Q: The target is primosomal replication protein N, from bacteria. Its sequence is: MTENFLRLSGNITEKPTFKVSPSGVEHCYFTIEHRSMQKEAELPRNVYCYMQIVISGTLATQLKNTLSKGMQLRISGFIAYQKSANNLGKLVLHAQYIEQI

The starting design is a helical minibinder of 73 residues: SEVERKMERVLSLIIQLKSQDAKTFYLNQLIGALKENEKRAKEEGEEAAEKALLAFLAMQEGAVEAKLAEEAS

Predicted structure:
Amino acid sequence: MTENFLRLSGNITEKPTFKVSPSGVEHCYFTIEHRSMQKEAELPRNVYCYMQIVISGTLATQLKNTLSKGMQLRISGFIAYQKSANNLGKLVLHAQYIEQI
Amino acid sequence: SEVERKMERVLSLIIQLKSQDAKTFYLNQLIGALKENEKRAKEEGEEAAEKALLAFLAMQEGAVEAKLAEEAS
Repeated sequence: MTENFLRLSGNITEKPTFKVSPSGVEHCYFTIEHRSMQKEAELPRNVYCYMQIVISGTLATQLKNTLSKGMQLRISGFIAYQKSANNLGKLVLHAQYIEQI
Repeated sequence: SEVERKMERVLSLIIQLKSQDAKTFYLNQLIGALKENEKRAKEEGEEAAEKALLAFLAMQEGAVEAKLAEEAS
């Protein structure tokens, strides 16, 4: 069985958005900027990855007054392709664990 | 839909990569492709955008499979 697990580090790029679903579940949305060092023509260069993060439920409640723009995080969870009726979709990392680093 | 199925297939392959740098690289390629696809849908229509995205996903599927084979050796 293939695990859907991704661990990624980066900084929060904007103030997180908090919402409560109709069922009463809290959600926290933000984007992290992950920087990786890549080689192109034998020269190092920084390549930036901007990953949409969602935190749900108890974890979102626990962190809603803690997360802010500029914080460095290490996030683990599962990645999913999120499609809406009017959009082709986006990739979202559903956080299961979050560490400040 | 066919796009959803191919996207999930490519994601499942990317997640299996051992190299964090490779995993991040291919995820970034998908993110960029989705942004370009949104622009194409607005400028050229949804059918043209879907066709282009499916072609990209087929190419990426092959590239990630090759990378996985390299990691296995």

What site does it occupy?

A: It lies across strands bearing the target's Leu6, Cys49, Ile79, Tyr81 and Leu91, a largely hydrophobic surface bordered by loops. The binder's first two helices make the contacts. None of these binders has been made or assayed; all structures and outcomes are computed.

Q: Each design alters the incumbent, the best binder so far. Is L27F with L30Y affinity-enhancing, affinity-reducing or affinity-neutral?

A: Strongly affinity-reducing, by prediction. In helix 2, binder Leu27 rests against target Leu6 and Ile79, and binder Leu30 against target Leu91. The variant has no reliable bound structure, so its contacts are unknown, but two aromatic rings may be too bulky here. The start remains the incumbent.

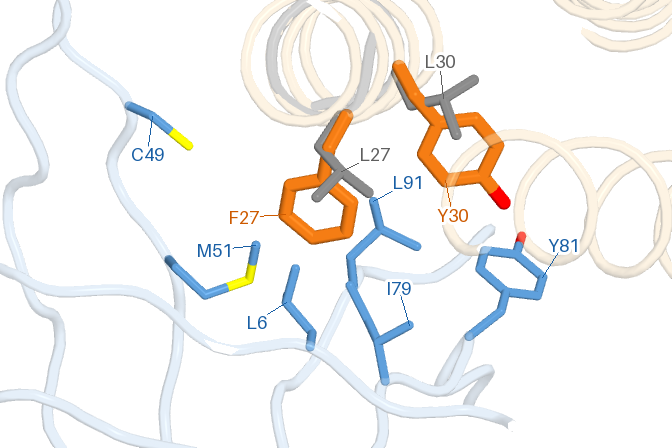
L27F and L30Y are overlaid on the earlier pose near target Leu6, Ile79 and Leu91, with old side chains gray, new ones orange and target residues blue. Dashes in these pictures mark polar contacts in a single prediction; some don't hold up in repeat predictions, and the text doesn't count them.

Q: Does the variant with E4T and E38L lose affinity for the target?

A: Yes, much predicted affinity is lost. Binder Glu4, in helix 1, lies against target Tyr81 and Lys83, whereas binder Glu38, in helix 2, has no lasting contact. Threonine may lack glutamate's reach, though the variant cannot be placed with confidence and either mutation could be responsible.

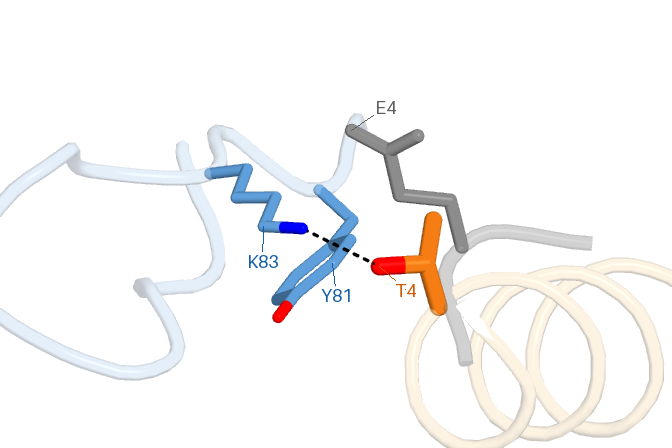
E4T is shown beside target Tyr81 and Lys83.

Q: Can L34F with N37S be regarded as beneficial for engaging the target?

A: No, it is predicted to be very detrimental. In helix 2, binder Leu34 meets target Tyr81 and Lys90, while binder Asn37 grazes target Leu88. No dependable complex emerges, perhaps because a rigid ring fits poorly beside that loop.

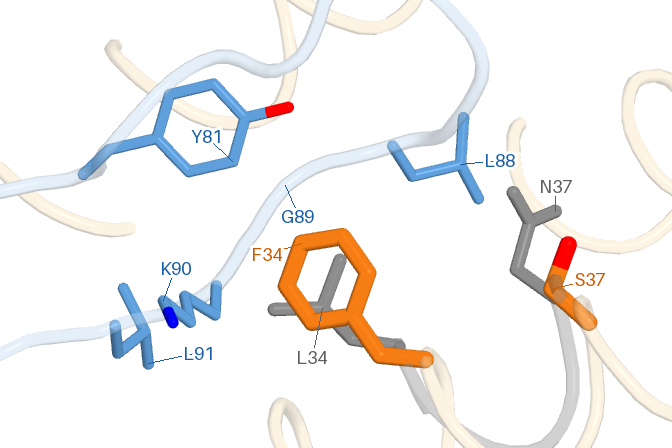
L34F and N37S appear with target Tyr81, Leu88 and Lys90.

Q: True or false: I15G with Q20E would outperform the incumbent in binding.

A: False, the two are expected roughly to tie. Binder Ile15, in helix 1, contacts target Asn4 and Ile79; glycine only brushes target Glu3 and Asn4. Binder Gln20, in helix 2, hydrogen-bonds to the backbone of target Arg7, which glutamate scarcely reaches. New contacts may compensate: binder Leu11 with target Ile79, and binder Glu46 with target Asn86. Neither mutation is kept.

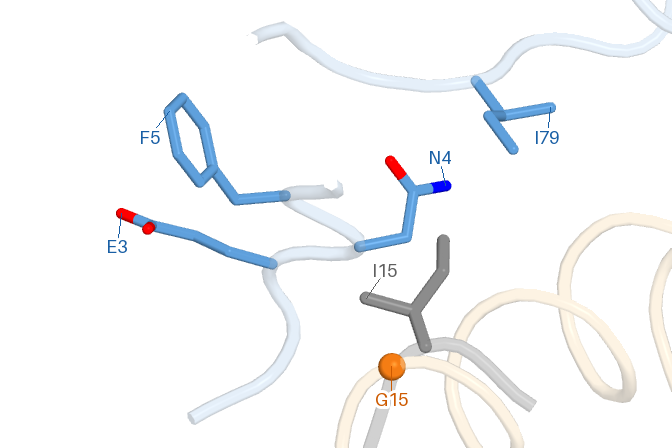
I15G is shown near target Glu3, Asn4 and Ile79.

Q: How would you categorise L11V with K23Y?

A: As sharply affinity-reducing in the model. Binder Leu11, in helix 1, sits against target Tyr81 and Leu91, and binder Lys23, in helix 2, against target Leu6. The new arrangement is uncertain. Valine is shorter and less suited to helices than leucine, and tyrosine is bulkier than lysine, so either could spoil the fit.

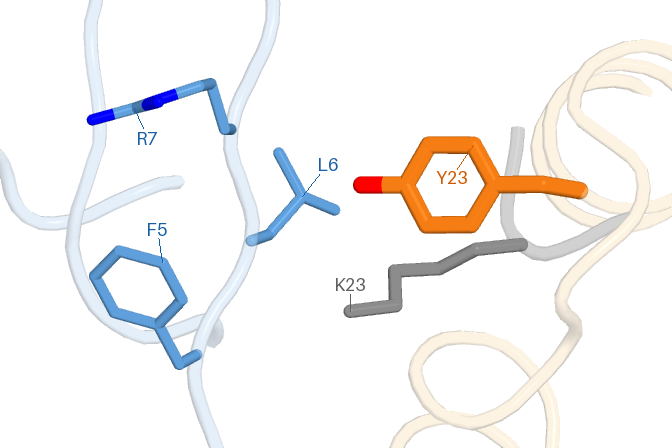
K23Y appears beside target Phe5, Leu6 and Arg7.

Q: Does the design with E4Q and N28L lose affinity?

A: Yes, a large loss is predicted, with no trustworthy pose. Glutamine removes binder Glu4's negative charge near target Lys83. Leucine replaces the small polar amide of binder Asn28, which meets target Cys49 from helix 2. Either the charge or the amide may matter.

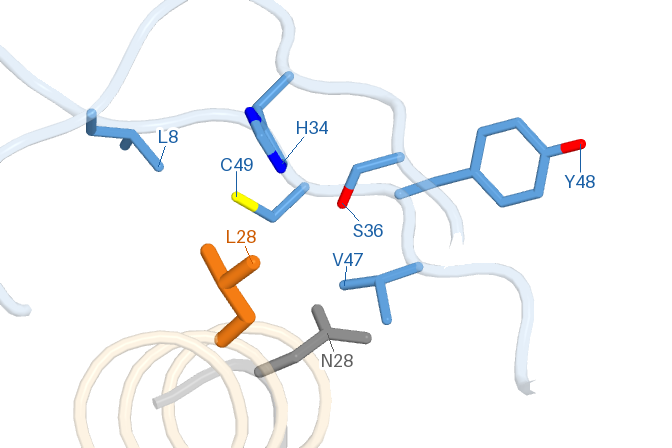
N28L is shown with target Val47, Tyr48 and Cys49.

Q: Is L11M with L34M beneficial for engagement?

A: No, it is computed to be detrimental, though less severely than the preceding design. Both methionines keep the leucines' partners; binder Met11 adds target Ala80, and binder Met34 adds target Leu88 and Gly89. Other contacts form too, while binder Glu4 loses target Tyr81. The contacts do not readily explain the decline, although ordering two flexible side chains may carry a cost.

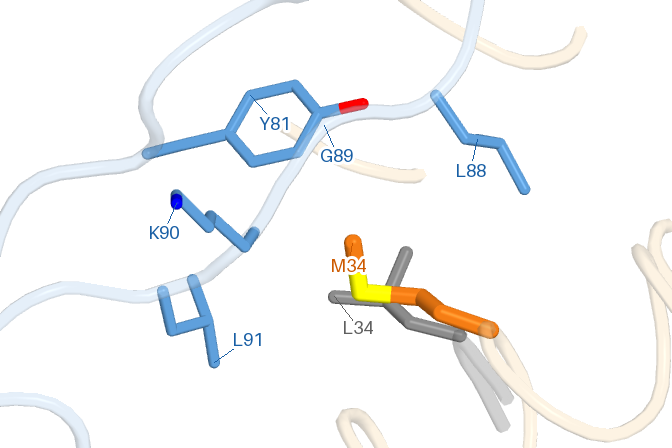
L34M appears among target Tyr81, Leu88, Gly89 and Lys90.

Q: True or false: Q20K with L34A would bind better than the incumbent.

A: False, it is expected to underperform badly, and its placement is unresolved. Lysine puts a positive charge where binder Gln20 bonds to the backbone of target Arg7, itself positive. Alanine probably cannot reach target Tyr81 and Lys90 as binder Leu34 does.

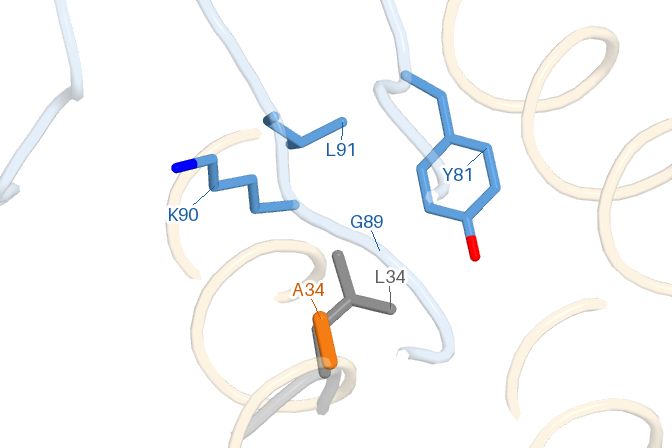
L34A is overlaid on the earlier pose near target Tyr81 and Lys90.

Q: Which category fits L11Y with I15R?

A: Heavily affinity-reducing, by prediction. Binder Leu11 and Ile15 lie a helical turn apart, together covering target Ile79, Tyr81 and Leu91. A large ring and a charge plausibly disrupt that nonpolar fit, but there is no credible complex to confirm it.

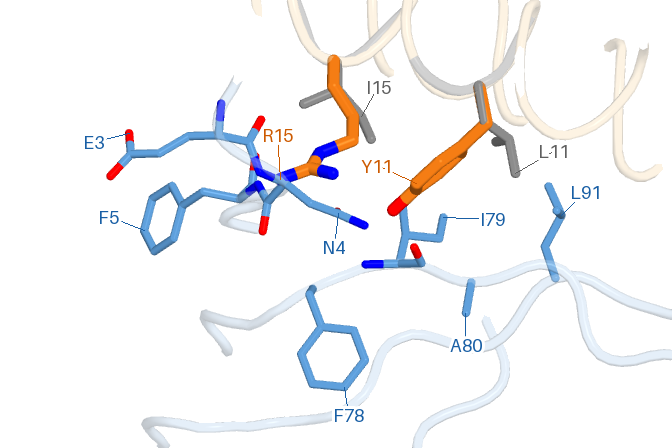
I15R and L11Y are overlaid on the earlier pose near target Asn4, Ile79 and Leu91.

Q: Does L34W alone lose affinity?

A: Yes, modelled affinity falls steeply, and no clear binding mode remains. This isolates binder position 34: the space leucine occupies beside target Tyr81 and Lys90 seems unable to accept tryptophan's double ring.

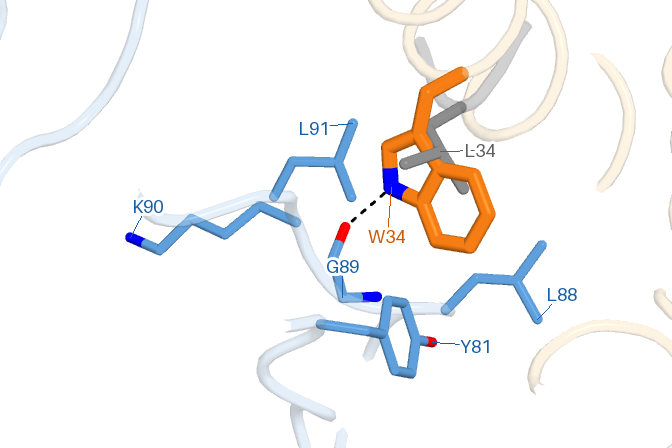
L34W is shown beside target Tyr81, Leu88 and Lys90.

Q: Can L34Y be regarded as beneficial?

A: No, it is predicted to be highly detrimental, again without a settled pose. Tyrosine is smaller than tryptophan but still broad and rigid, which suggests that the space by target Tyr81 and Lys90 suits leucine's compact, branched shape.

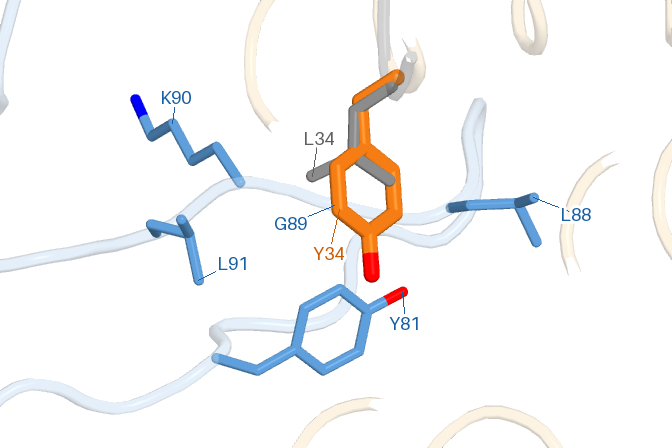
L34Y appears with target Tyr81, Gly89 and Lys90.

Q: True or false: E4Y with I31V would outperform the incumbent.

A: False, it is expected to fall far short, so the start still stands. Tyrosine removes the binder's acid near target Lys83. Valine shortens binder Ile31, in helix 2, which only skims target Cys49, Tyr50, Met51 and Leu91. The new contacts cannot be established, nor the two effects separated.

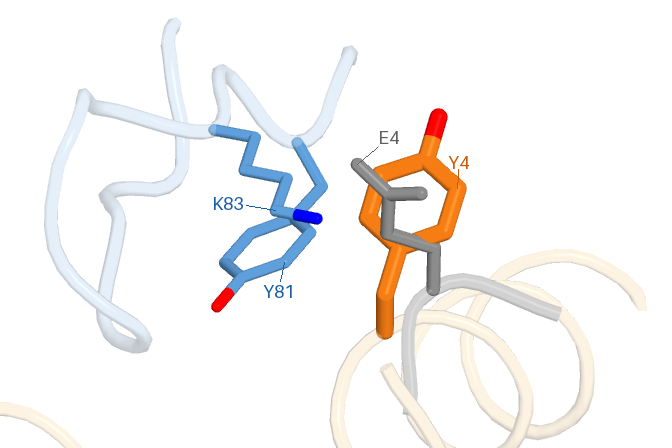
E4Y is shown near target Tyr81 and Lys83.

Q: How would you categorise M7I with K67R?

A: As affinity-enhancing, by prediction, and it becomes the incumbent. In helix 1, binder Ile7 keeps methionine's contact with target Tyr81 and adds target Leu88. Binder Val3 also gains target Leu88, binder Glu8 gains target Tyr81, and binder Lys23 hydrogen-bonds to the backbone of target Phe5, although binder Leu34 loses both its partners. Binder position 67, in helix 3, has no stable contact before or after, so M7I is the likelier cause, though it is not tried alone.

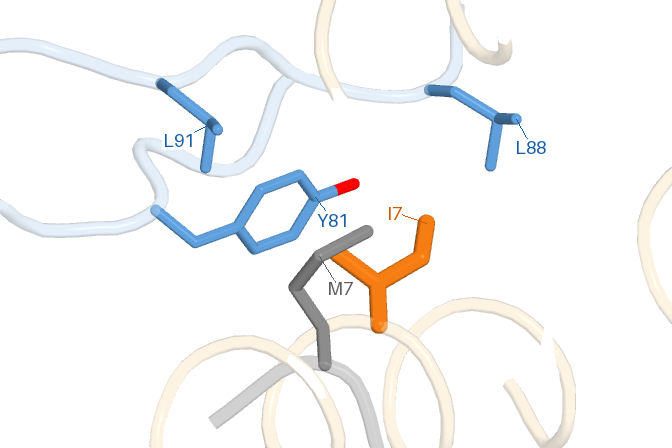
M7I appears with target Tyr81, Leu88 and Leu91.

Q: Does adding Q20M and E70A cost affinity?

A: No, the design gains predicted affinity and is the new incumbent. Binder Met20 trades glutamine's hydrogen bond to target Arg7 for contact with target Phe5 and Leu6, nonpolar residues that should suit it. Binder Glu4 gains a hydrogen bond to target Tyr81 and contact with target Leu88, while binder Lys23 leaves target Leu6. Binder position 70, in helix 3, makes no lasting contact either way, but an indirect contribution is possible.

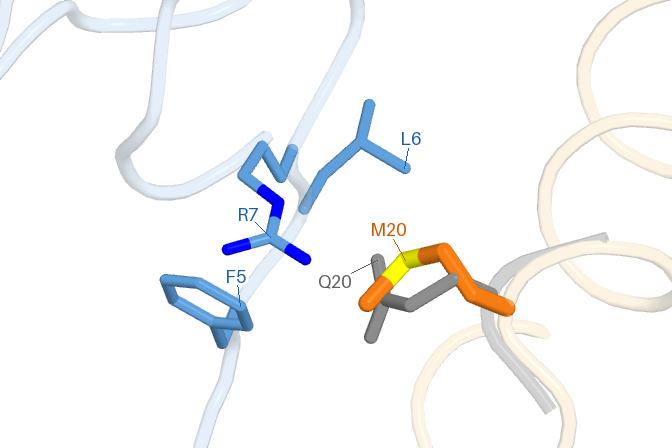
Q20M is shown beside target Phe5, Leu6 and Arg7.

Q: Is E8M with K23T beneficial for engagement?

A: No, it is computed to be very detrimental, leaving no convincing complex. Methionine cannot form binder Glu8's salt bridge to target Lys83, and threonine is probably too short to keep binder Lys23's bond to the backbone of target Phe5.

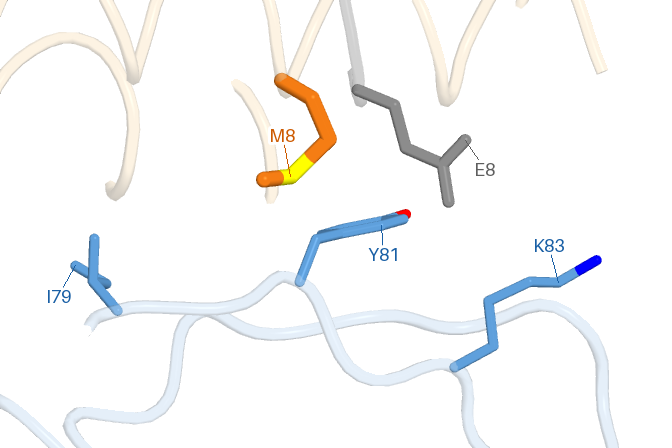
E8M appears near target Ile79, Tyr81 and Lys83.

Q: True or false: L11D with N28V would bind better than the incumbent.

A: False, it is expected to bind far worse. Binder Leu11 now nestles among target Ile79, Ala80, Tyr81 and Leu91, where burying aspartate's charge should be costly. Valine also removes binder Asn28's amide beside target Cys49. With the variant's position uncertain, both explanations are inferences.

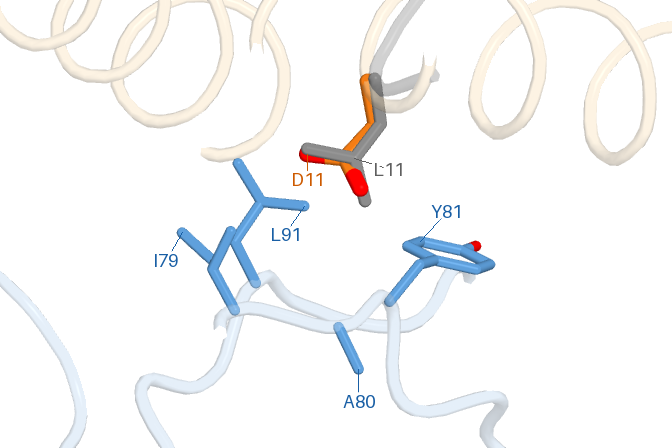
L11D is overlaid on the earlier pose among target Ile79, Ala80, Tyr81 and Leu91.

Q: Is I7T with E8M affinity-enhancing, affinity-reducing or affinity-neutral?

A: Strongly affinity-reducing in the model, with no reliable pose. Threonine brings a hydroxyl where binder Ile7 meets target Tyr81 and Leu88, and the acid that pairs with target Lys83 is again removed. Both designs containing E8M fare poorly, which implicates that salt bridge without isolating it.

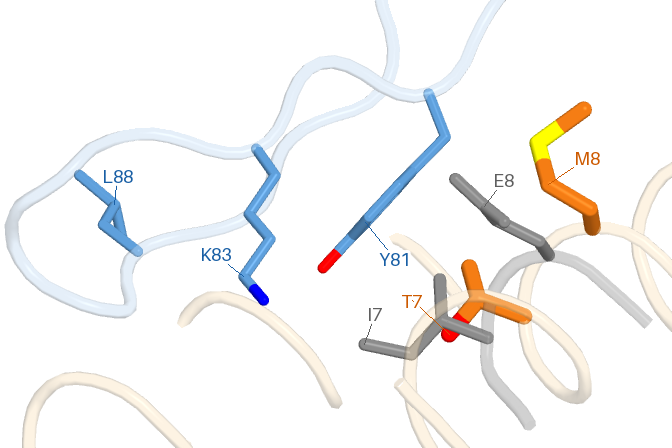
E8M and I7T are shown with target Tyr81, Lys83 and Leu88.

Q: Does the variant with M20W and N37L lose affinity?

A: Yes, the predicted loss is large. Binder Trp20 hydrogen-bonds to the backbone of target Arg7 but gives up methionine's contact with target Phe5 and Leu6. Binder Leu37, like asparagine, only grazes target Leu88. Binder Val3 and Glu4 lose target Leu88, and Glu4 loses its hydrogen bond to target Tyr81. New contacts with target Lys83 and Asn87 apparently fail to compensate.

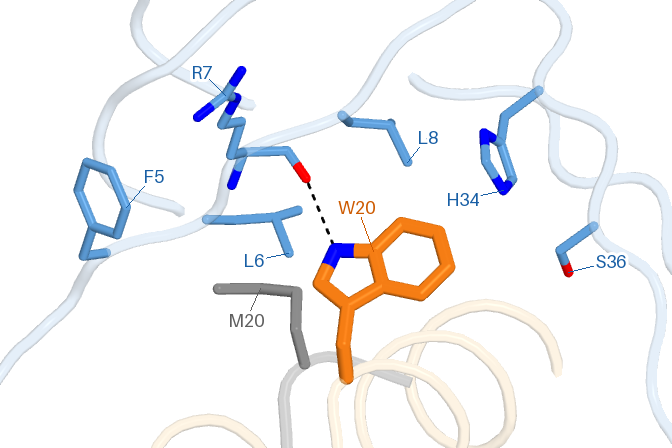
M20W appears beside target Phe5, Leu6 and Arg7.

Q: Can T24I be regarded as beneficial?

A: Yes, it is predicted to be beneficial and is kept. Binder Thr24, in helix 2, makes only glancing contact with target Leu6, Leu8 and His34, whereas isoleucine settles against target Leu8. The larger, nonpolar side chain probably fills space that threonine leaves open.

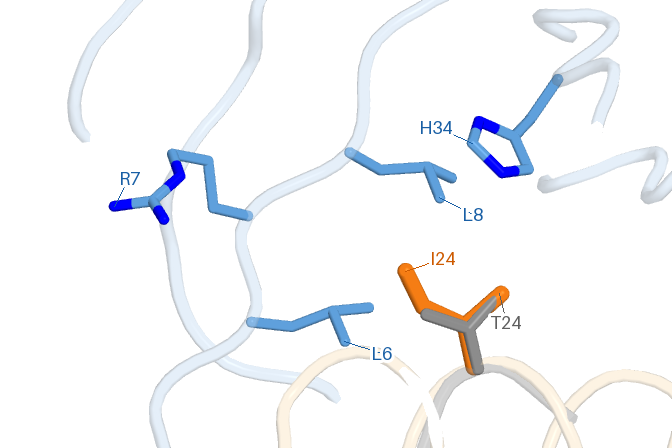
T24I is shown with target Leu6, Leu8 and His34.

Q: Which design is best overall?

A: The one carrying M7I, Q20M, T24I, K67R and E70A. It is predicted to bind far better than the start, with a confidently modelled interface. Its sequence is: SEVERKIERVLSLIIQLKSMDAKIFYLNQLIGALKENEKRAKEEGEEAAEKALLAFLAMQEGAVEARLAAEAS

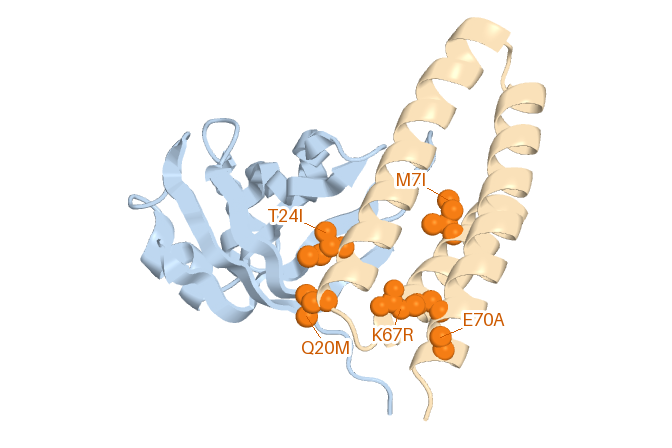
The final complex has the target in pale blue and the binder in pale orange, with side chains that differ from the start as orange spheres.

Q: What does this target want from a binder?

A: The predictions favor medium-sized, nonaromatic hydrophobic side chains along two helices. In helix 1, binder Val3, Ile7, Leu11 and Ile15 cover target Leu88, Tyr81, Leu91 and Ile79, although one design tolerates losing Ile15. In helix 2, binder Met20, Ile24 and Leu27 cover target Phe5, Leu6 and Leu8, while binder Leu30 and Ile31 meet target Leu91.

They also favor keeping certain polar residues, though the evidence comes from paired mutations. Binder Glu4 hydrogen-bonds to target Tyr81, binder Glu8 pairs with target Lys83, and binder Lys23 and Asn28 bond to the backbones of target Phe5 and Tyr48, respectively.

The clearest thing to avoid is an aromatic ring at binder position 34, at least in the starting design. Paired mutations also argue against rings elsewhere on the binding face, charge at position 11 and a polar side chain at position 7. Extra contacts alone do not ensure better predicted binding; the gains accompany moderately sized nonpolar side chains that reach hydrophobic target residues nearby.